The target is an Amphi-Trp domain-containing protein from Halobacteria. Its binding site comprises a largely nonpolar helical surface with some polar and charged residues, together with a proline-rich loop at the C-terminus. The binder is a 92-residue minibinder that meets this site mainly through helices 1, 3 and 4.

Target sequence: MALSFPVSDRLAAAADEWADQRMMEEEEALEVKLEQALLEIEHLVSGATEVTFELEDGGELVRFAPSDDLEAFLASQAGSADLAPERLLALHVDLFASVFLEGDDERPPNAPPSG

Starting binder sequence: SRKEFYEEVLFLLIITYKDNPEVMKSVKILEKMVDIVMKEELSEEDNKELNKLILEAWERAENFPPPAKRIVRGMARLAQEQQREKKERAAQ

Predicted complex (target, then binder):
């Protein structure tokens, strides 16, 4: 079932900065950031390698149909937290799109050398 | 602000994983980490404790549910970056 959530101010600001750096349209940059965040979440939960979503209301609303696995994850955790699944998804998207970089380094901080 | 961001991450972890005692142990580690990294100035003792907390948070996350692992390790990395930035400013 499709979920809808608003584009946060933090996400919009991150997209605007990225658009300026890449000399692209603001809505295009927002779509890239959303795709990255949604794919990260889907891949972590379901193993998906691609996602689709729509921007509505002039780029202010995201409409997204999660996989069965992600839907189950959100429903379970949202029920426990007494939150709407859309709200929990939006919190994850905002976190991943605004702060975490693609291709995160898996090495532990200060880890000893291998061997 | 950076503090508000860390509080949002902790809130998300708590509401999502409150029934997972191993993740909730890491929430306590992250709370201590944030308390230290948000101080105006970091003493040598603060930096040693921060390094310890960052590594512990990272290592404990190895077997967490994948979204929790990603969030915890991301937060540990951000704290490390903030620590480095503070050290660089103090050296100027």
């Amino acid at each position: 079932m499709a979920l809808s959530f608003p584009v946060s101010d933090r996400l919009a600001a991150a997209a605007d900065e990225w658009a300026d750096q890449r000399m692209m349209e603001e809505e295009e940059a927002l779509e890239v950031k959303l795709e990255q965040a949604l794919l990260e979440i889907e891949h972590l939960v379901s193993g998906a390698t691609e996602v689709t979503f729509e921007l509505e209301d002039g780029g202010e609303l995201v409409r997204f149909a999660p996989s069965d696995d992600l839907e189950a994850f959100l429903a379970s955790q949202a029920g426990s937290a007494d939150l709407a699944p859309e709200r929990l998804l939006a919190l994850h998207v905002d976190l991943f799109a605004s702060v975490f970089l693609e291709g995160d380094d898996e090495r532990p901080p200060n880890a000893p050398p291998s061997g | 602000s950076r503090k508000e961001f860390y509080e949002e991450v902790l809130f998300l972890l708590i509401i999502t994983y409150k029934d997972n005692p191993e993740v909730m142990k890491s929430v306590k580690i992250l709370e201590k980490m944030v308390d230290i990294v948000m101080k105006e100035e970091l003493s040598e003792e603060d930096n040693k404790e921060l390094n310890k907390l960052i590594l512990e948070a990272w290592e404990r996350a190895e077997n967490f549910p994948p979204p929790a692992k990603r969030i915890v390790r991301g937060m540990a990395r951000l704290a490390q970056e903030q620590q480095r930035e503070k050290k660089e400013r103090a050296a100027q």

All structures and binding outcomes described here are computed, and none has been measured. Each trial makes one mutation in the current lead, which is initially the starting design.

## Trial 1: R77K

Binder R77, on helix 4, hydrogen bonds to the backbone of target R107. With lysine in its place, predicted binding is essentially unchanged. K77 makes the same bond, suggesting that either long, basic side chain can serve as the donor. The starting design remains the current lead.

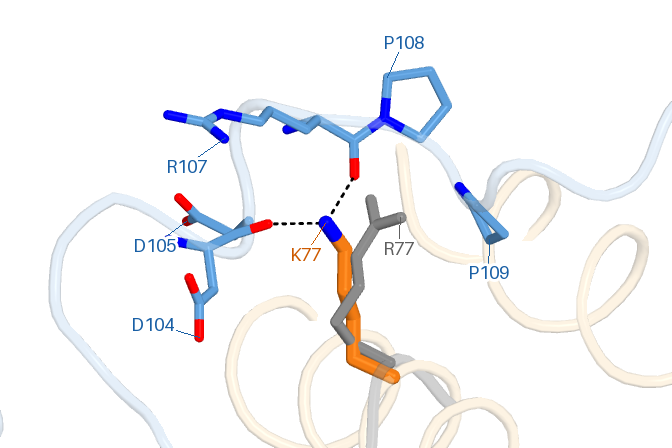
R77K beside target D104, D105, R107, P108 and P109, with the old side chain in gray, the new one in orange and target residues in blue. Here and below, any dashes link polar atoms that lie close in one sampled model; the text counts only contacts that most of the models share.

## Trial 2: F5I

This mutation substitutes isoleucine for F5, a helix 1 residue that rests against target L95 and V99. The variant comes out far ahead in the prediction and becomes the current lead.

I5 retains only the V99 contact, but others appear elsewhere. Binder V9 meets target F100, while binder R70 packs against target E40 and hydrogen bonds to the backbone of L101. The smaller side chain may let the binder settle more closely onto the site.

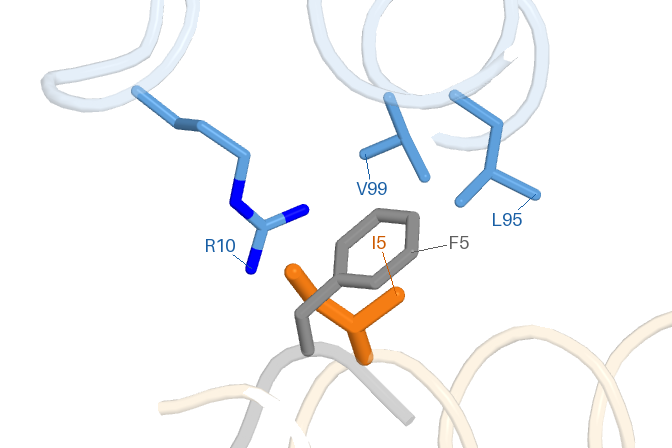
F5I with target R10, L95 and V99.

## Trial 3: I15S

In the current lead, I15 of helix 1 lies against target A81 and forms a backbone hydrogen bond to target S80. Serine here reduces predicted binding, and I15 is retained. S15 only grazes target Q77 and A81, so it is probably too short and polar to cover this patch.

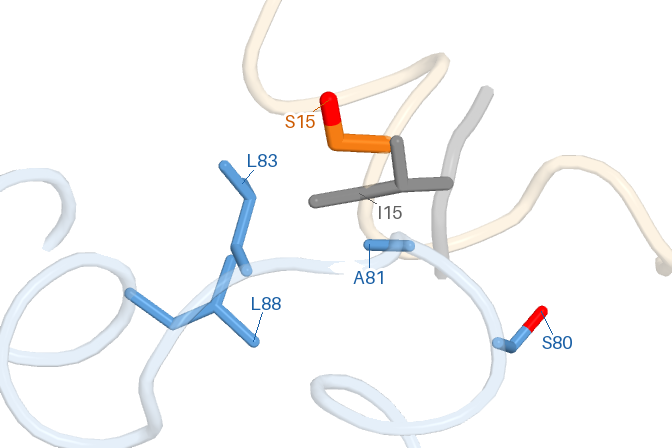
I15S with target S80, A81, L83 and L88.

## Trial 4: R70I

Binder R70, on helix 4, lies across target E40, L44, F96 and F100. It also forms a salt bridge with E40 and a hydrogen bond to the backbone of target L101. On mutation to isoleucine, predicted affinity falls sharply, and the current lead stands.

I70 touches only target L44 and F96, and the binder shifts. Binder I54 and W58 leave target P109, with W58 picking up P112, and binder P67 loses target L44. A short, branched side chain seems unable to span this broad part of the site.

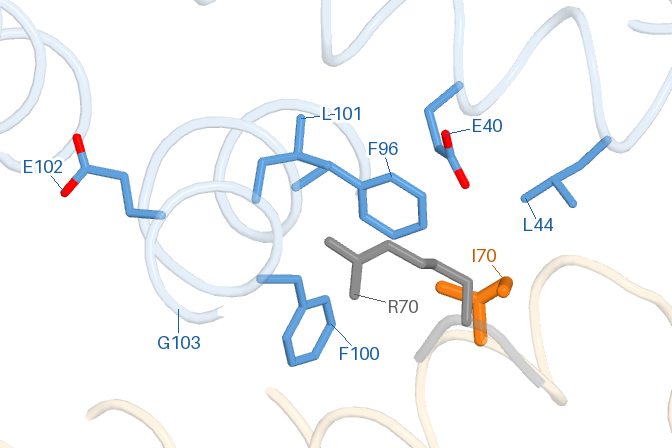
R70I with target E40, L44, F96 and F100 through G103.

## Trial 5: T16N

Asparagine replaces T16 of helix 1, which contacts target F73 and Q77 and hydrogen bonds to the latter. The variant ranks far worse and is set aside. N16 still touches Q77 but loses both the hydrogen bond and F73. Polarity alone appears insufficient, perhaps because threonine presents a hydroxyl and a methyl group in a compact arrangement that suits both neighbors.

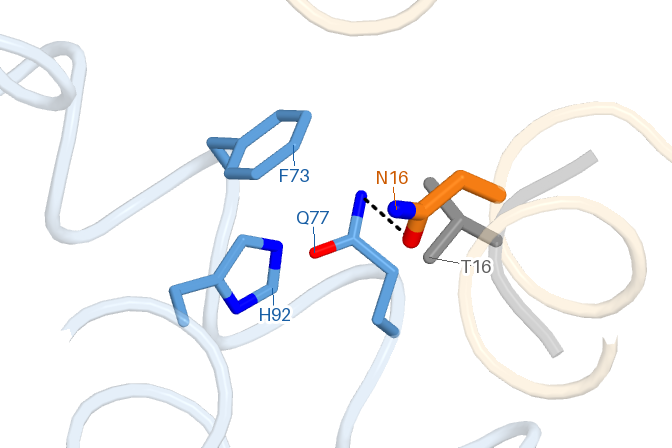
T16N with target F73, Q77 and H92.

## Trial 6: R70K

Lysine preserves the charge of binder R70, which pairs with target E40 and also reaches L44, F96, F100 and the L101 backbone. The modelled interface deteriorates markedly, so the mutation is dropped.

K70 keeps the salt bridge and the packing against E40, L44 and F96, but reaches neither F100 nor L101. Binder V9 loses target F100 as well. This suggests that covering those two residues matters more than pairing charges.

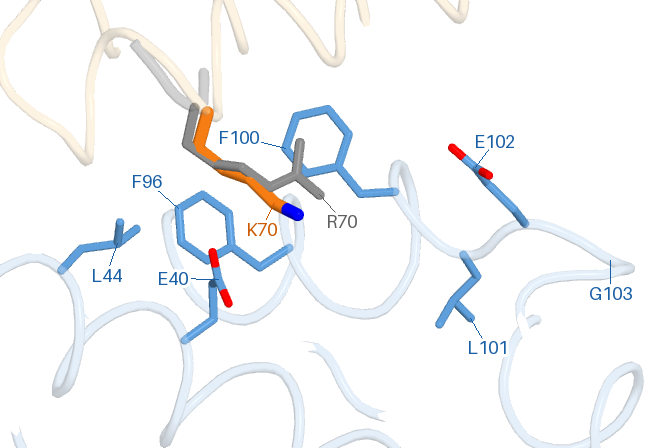
R70K with target E40, L44, F96 and F100 through G103.

## Trial 7: R70W

Binder R70, spanning the site from target E40 to L101, is next exchanged for tryptophan. This design comes out behind in the prediction and is not carried forward.

W70 hydrogen bonds to target E40 and packs against E40, L44, F96, F100 and L101, but the binder moves. Binder E8 gains target L91 and L95, and binder F11 gains L91, whereas binder I54, W58 and I71 lose target P109, P108 and F96, respectively. The bulky indole may obtain its contacts at the expense of the surrounding fit.

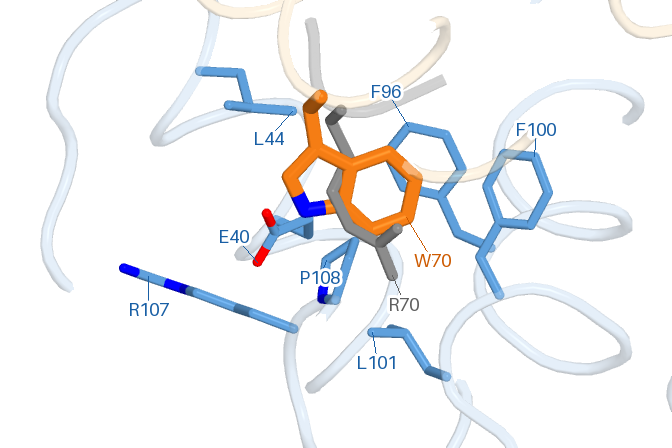
R70W with target E40, L44, F96, F100, L101, R107 and P108.

## Trial 8: T16I

Binder T16 sits against target F73 and hydrogen bonds to target Q77. Isoleucine keeps its branching but is larger and has no hydroxyl. Predicted binding is greatly reduced, and threonine stays.

The binder repositions, with I16 now against target L88, L91 and H92. Binder I71 gains target L95, but binder V9 loses target F100 and binder R70 loses its bond to target L101. The threonine contacts plausibly help hold helix 1 in register.

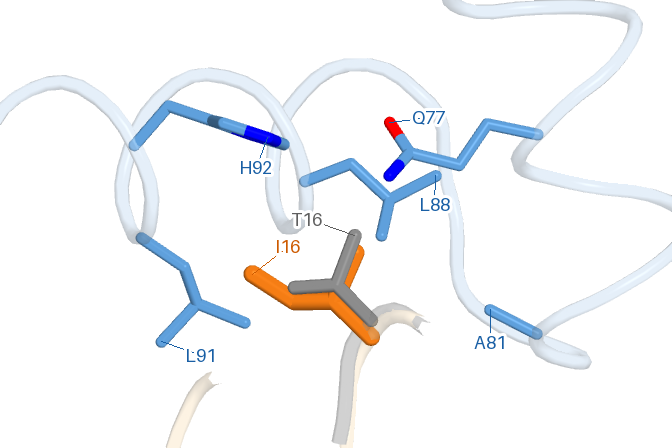
T16I, with the old binder laid onto the new pose, near target Q77, A81, L88, L91 and H92.

## Trial 9: I54V

Valine shortens I54, a helix 3 residue touching target P109, by one carbon. The two designs rank about equally, and the current lead is kept. V54 has no persistent contact with the target, which implies that the original contact contributes little by itself.

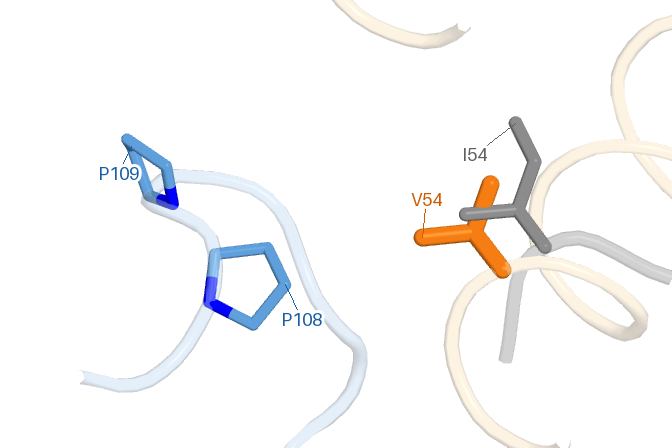
I54V with target P108 and P109.

## Trial 10: W58R

Also on helix 3, W58 lies along target E106, R107, P108 and P109. Predicted affinity falls when it becomes arginine, so tryptophan is retained.

R58 finds no stable partner. Binder I54 and Q80 also lose target P109, and binder R77 trades its bond to target R107 for a contact with G103. The flat indole probably provides a platform for the target's loop that a flexible, charged side chain cannot.

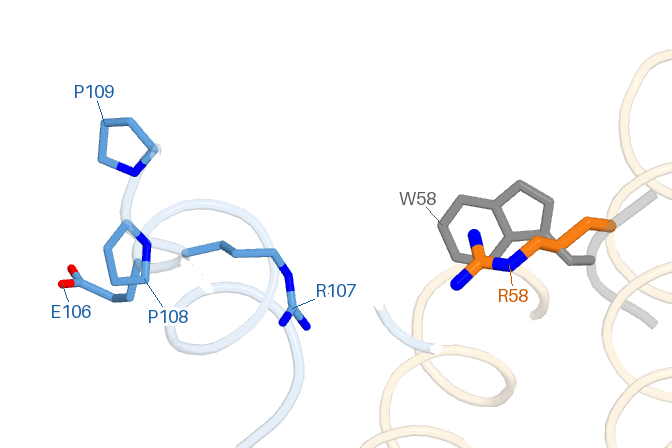
W58R with target E106, R107, P108 and P109.

## Trial 11: E8S

E8 of helix 1 forms a salt bridge with target R10 but also lies near the like charge of target D94. The serine variant ranks worse and is not adopted.

S8 makes a hydrogen bond to R10 instead. Elsewhere, binder T16 gains a backbone hydrogen bond to target Q77 and binder I71 meets target L95, while binder I15 loses target A81. Giving up the salt bridge may cost more than is recovered by relieving the repulsion.

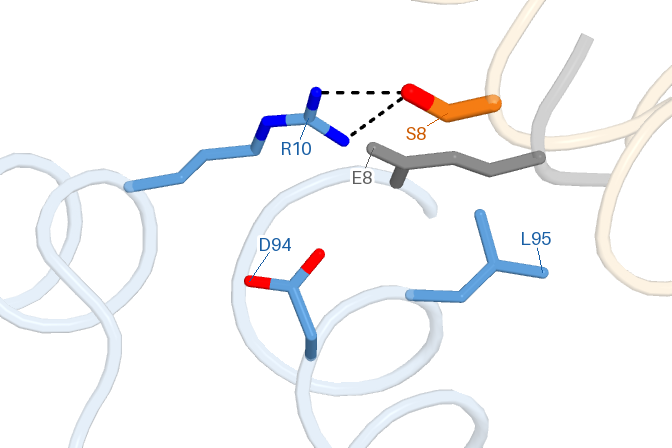
E8S with target R10, D94 and L95.

## Trial 12: I15W

Tryptophan is introduced at binder I15, which engages target S80 and A81. The variant comes out far behind in the prediction, leaving the current lead in place.

W15 lies against target F73 and S76 instead, and binder R70 loses its packing with target E40 and its bond to L101. Taken with the serine result, this points to a position suited to a nonpolar side chain of moderate size.

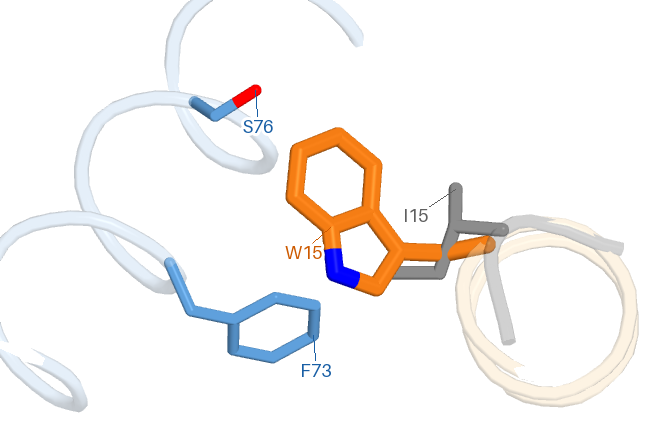
I15W, with the old binder laid onto the new pose, near target F73 and S76.

## Trial 13: T16H

Histidine takes the place of binder T16, the partner of target F73 and Q77. The design ranks far worse and is discarded. Its placement on the target is too uncertain for contacts to explain the result, although a third unfavorable substitution suggests strict requirements for size and hydrogen bonding here.

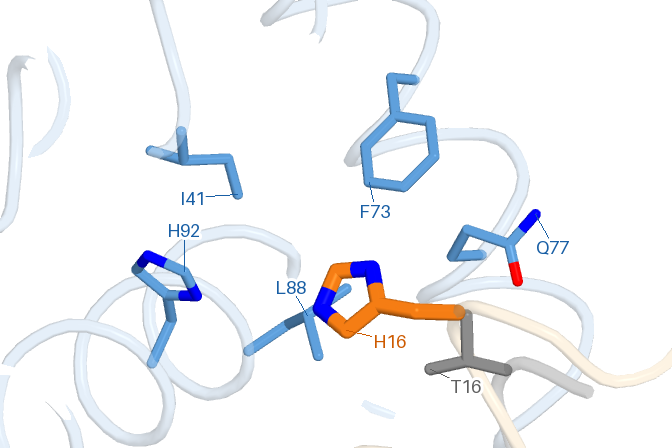
T16H with target I41, F73, Q77, L88 and H92.

## Trial 14: N51E

N51 of helix 3 has a backbone hydrogen bond to target N110. Glutamate leaves predicted binding about the same, and the current lead keeps N51.

E51 makes no lasting target contact. Binder E81 gains a contact with target L101, while binder R70 loses its hydrogen bond to that residue. These changes may be minor or may offset one another.

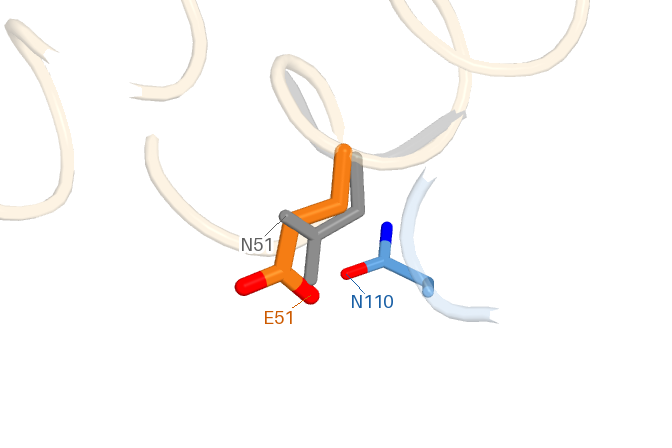
N51E with target N110.

## Trial 15: R70F

Phenylalanine replaces binder R70, which has polar links to target E40 and L101 and packs against E40, L44, F96 and F100. Predicted affinity rises, and the variant becomes the current lead.

F70 packs against all five of these residues. Binder E8 gains target L91 and L95, although binder R77 loses its bond to target R107. The salt bridge at position 70 thus appears dispensable. A phenyl ring probably covers the surface that isoleucine and lysine miss, without the displacement seen with tryptophan.

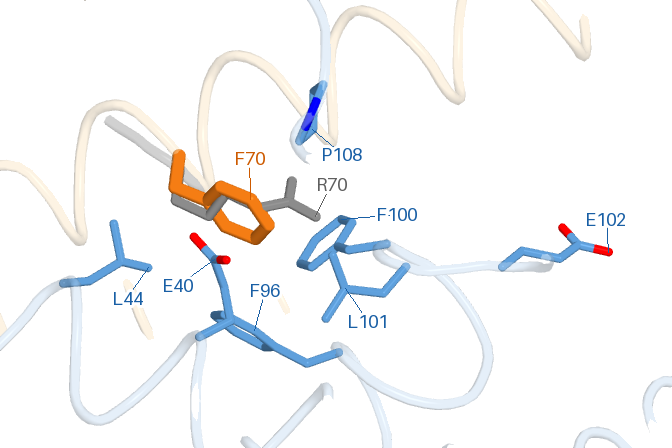
R70F with target E40, L44, F96, F100, L101, E102 and P108.

## Trial 16: I71Y

The neighboring helix 4 residue, I71, touches target F96 and F100 in the current lead. With tyrosine here the modelled interface improves, and the mutation is kept.

Y71 preserves both contacts, adds packing against target H92 and L95, and hydrogen bonds to H92. The ring likely fills more of the nonpolar surface while bringing its hydroxyl within reach of a polar partner.

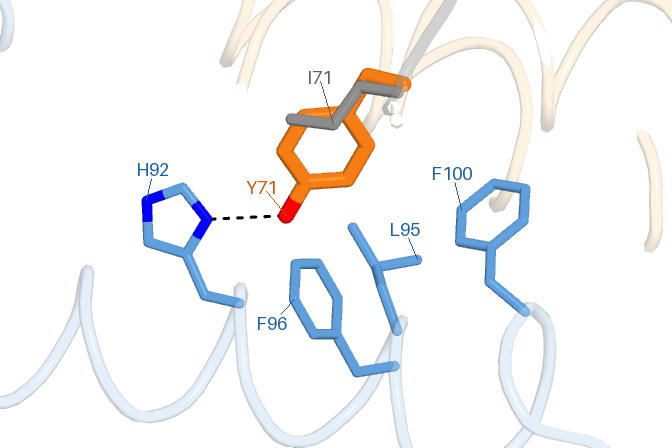
I71Y with target H92, L95, F96 and F100.

## The final design and the target's preferences

The best design overall carries F5I, R70F and I71Y. It ranks far better than the start, and its interface is predicted with confidence.

Final binder sequence: SRKEIYEEVLFLLIITYKDNPEVMKSVKILEKMVDIVMKEELSEEDNKELNKLILEAWERAENFPPPAKFYVRGMARLAQEQQREKKERAAQ

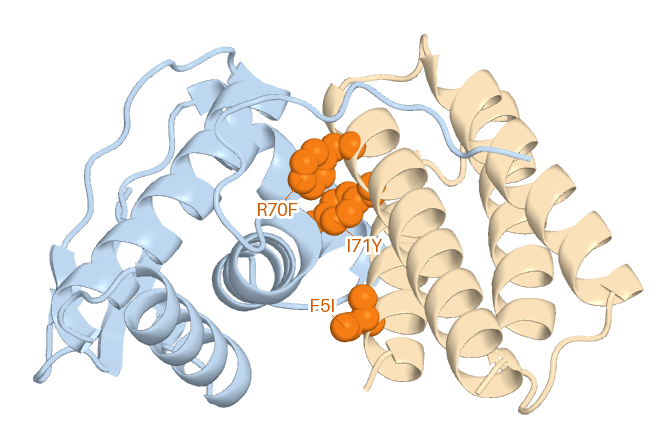
The whole final complex, with the target in pale blue, the binder in pale orange and the side chains changed by F5I, R70F and I71Y as orange spheres.

The predictions favor a binder that covers the target's nonpolar helical surface with closely fitted side chains. On helix 4, this means phenylalanine at position 70, spanning target E40, L44, F96, F100 and L101, and tyrosine at 71, combining packing with a hydrogen bond to target H92. On helix 1, they favor isoleucine at 5 against target V99, glutamate at 8 opposite target R10, isoleucine at 15 against target A81, and threonine at 16 beside target F73 and Q77. On helix 3, tryptophan is preferred to arginine at 58 for contact with the target's proline-rich loop, where it meets P112 and P113 in the final model.

Binder positions 51, 54 and 77 tolerate the single substitution tried at each. The predictions argue against replacing T16, making position 15 very small or very bulky, removing the charge at 8, and giving position 70 a side chain that either falls short of target F100 and L101 or is large enough to displace the binder.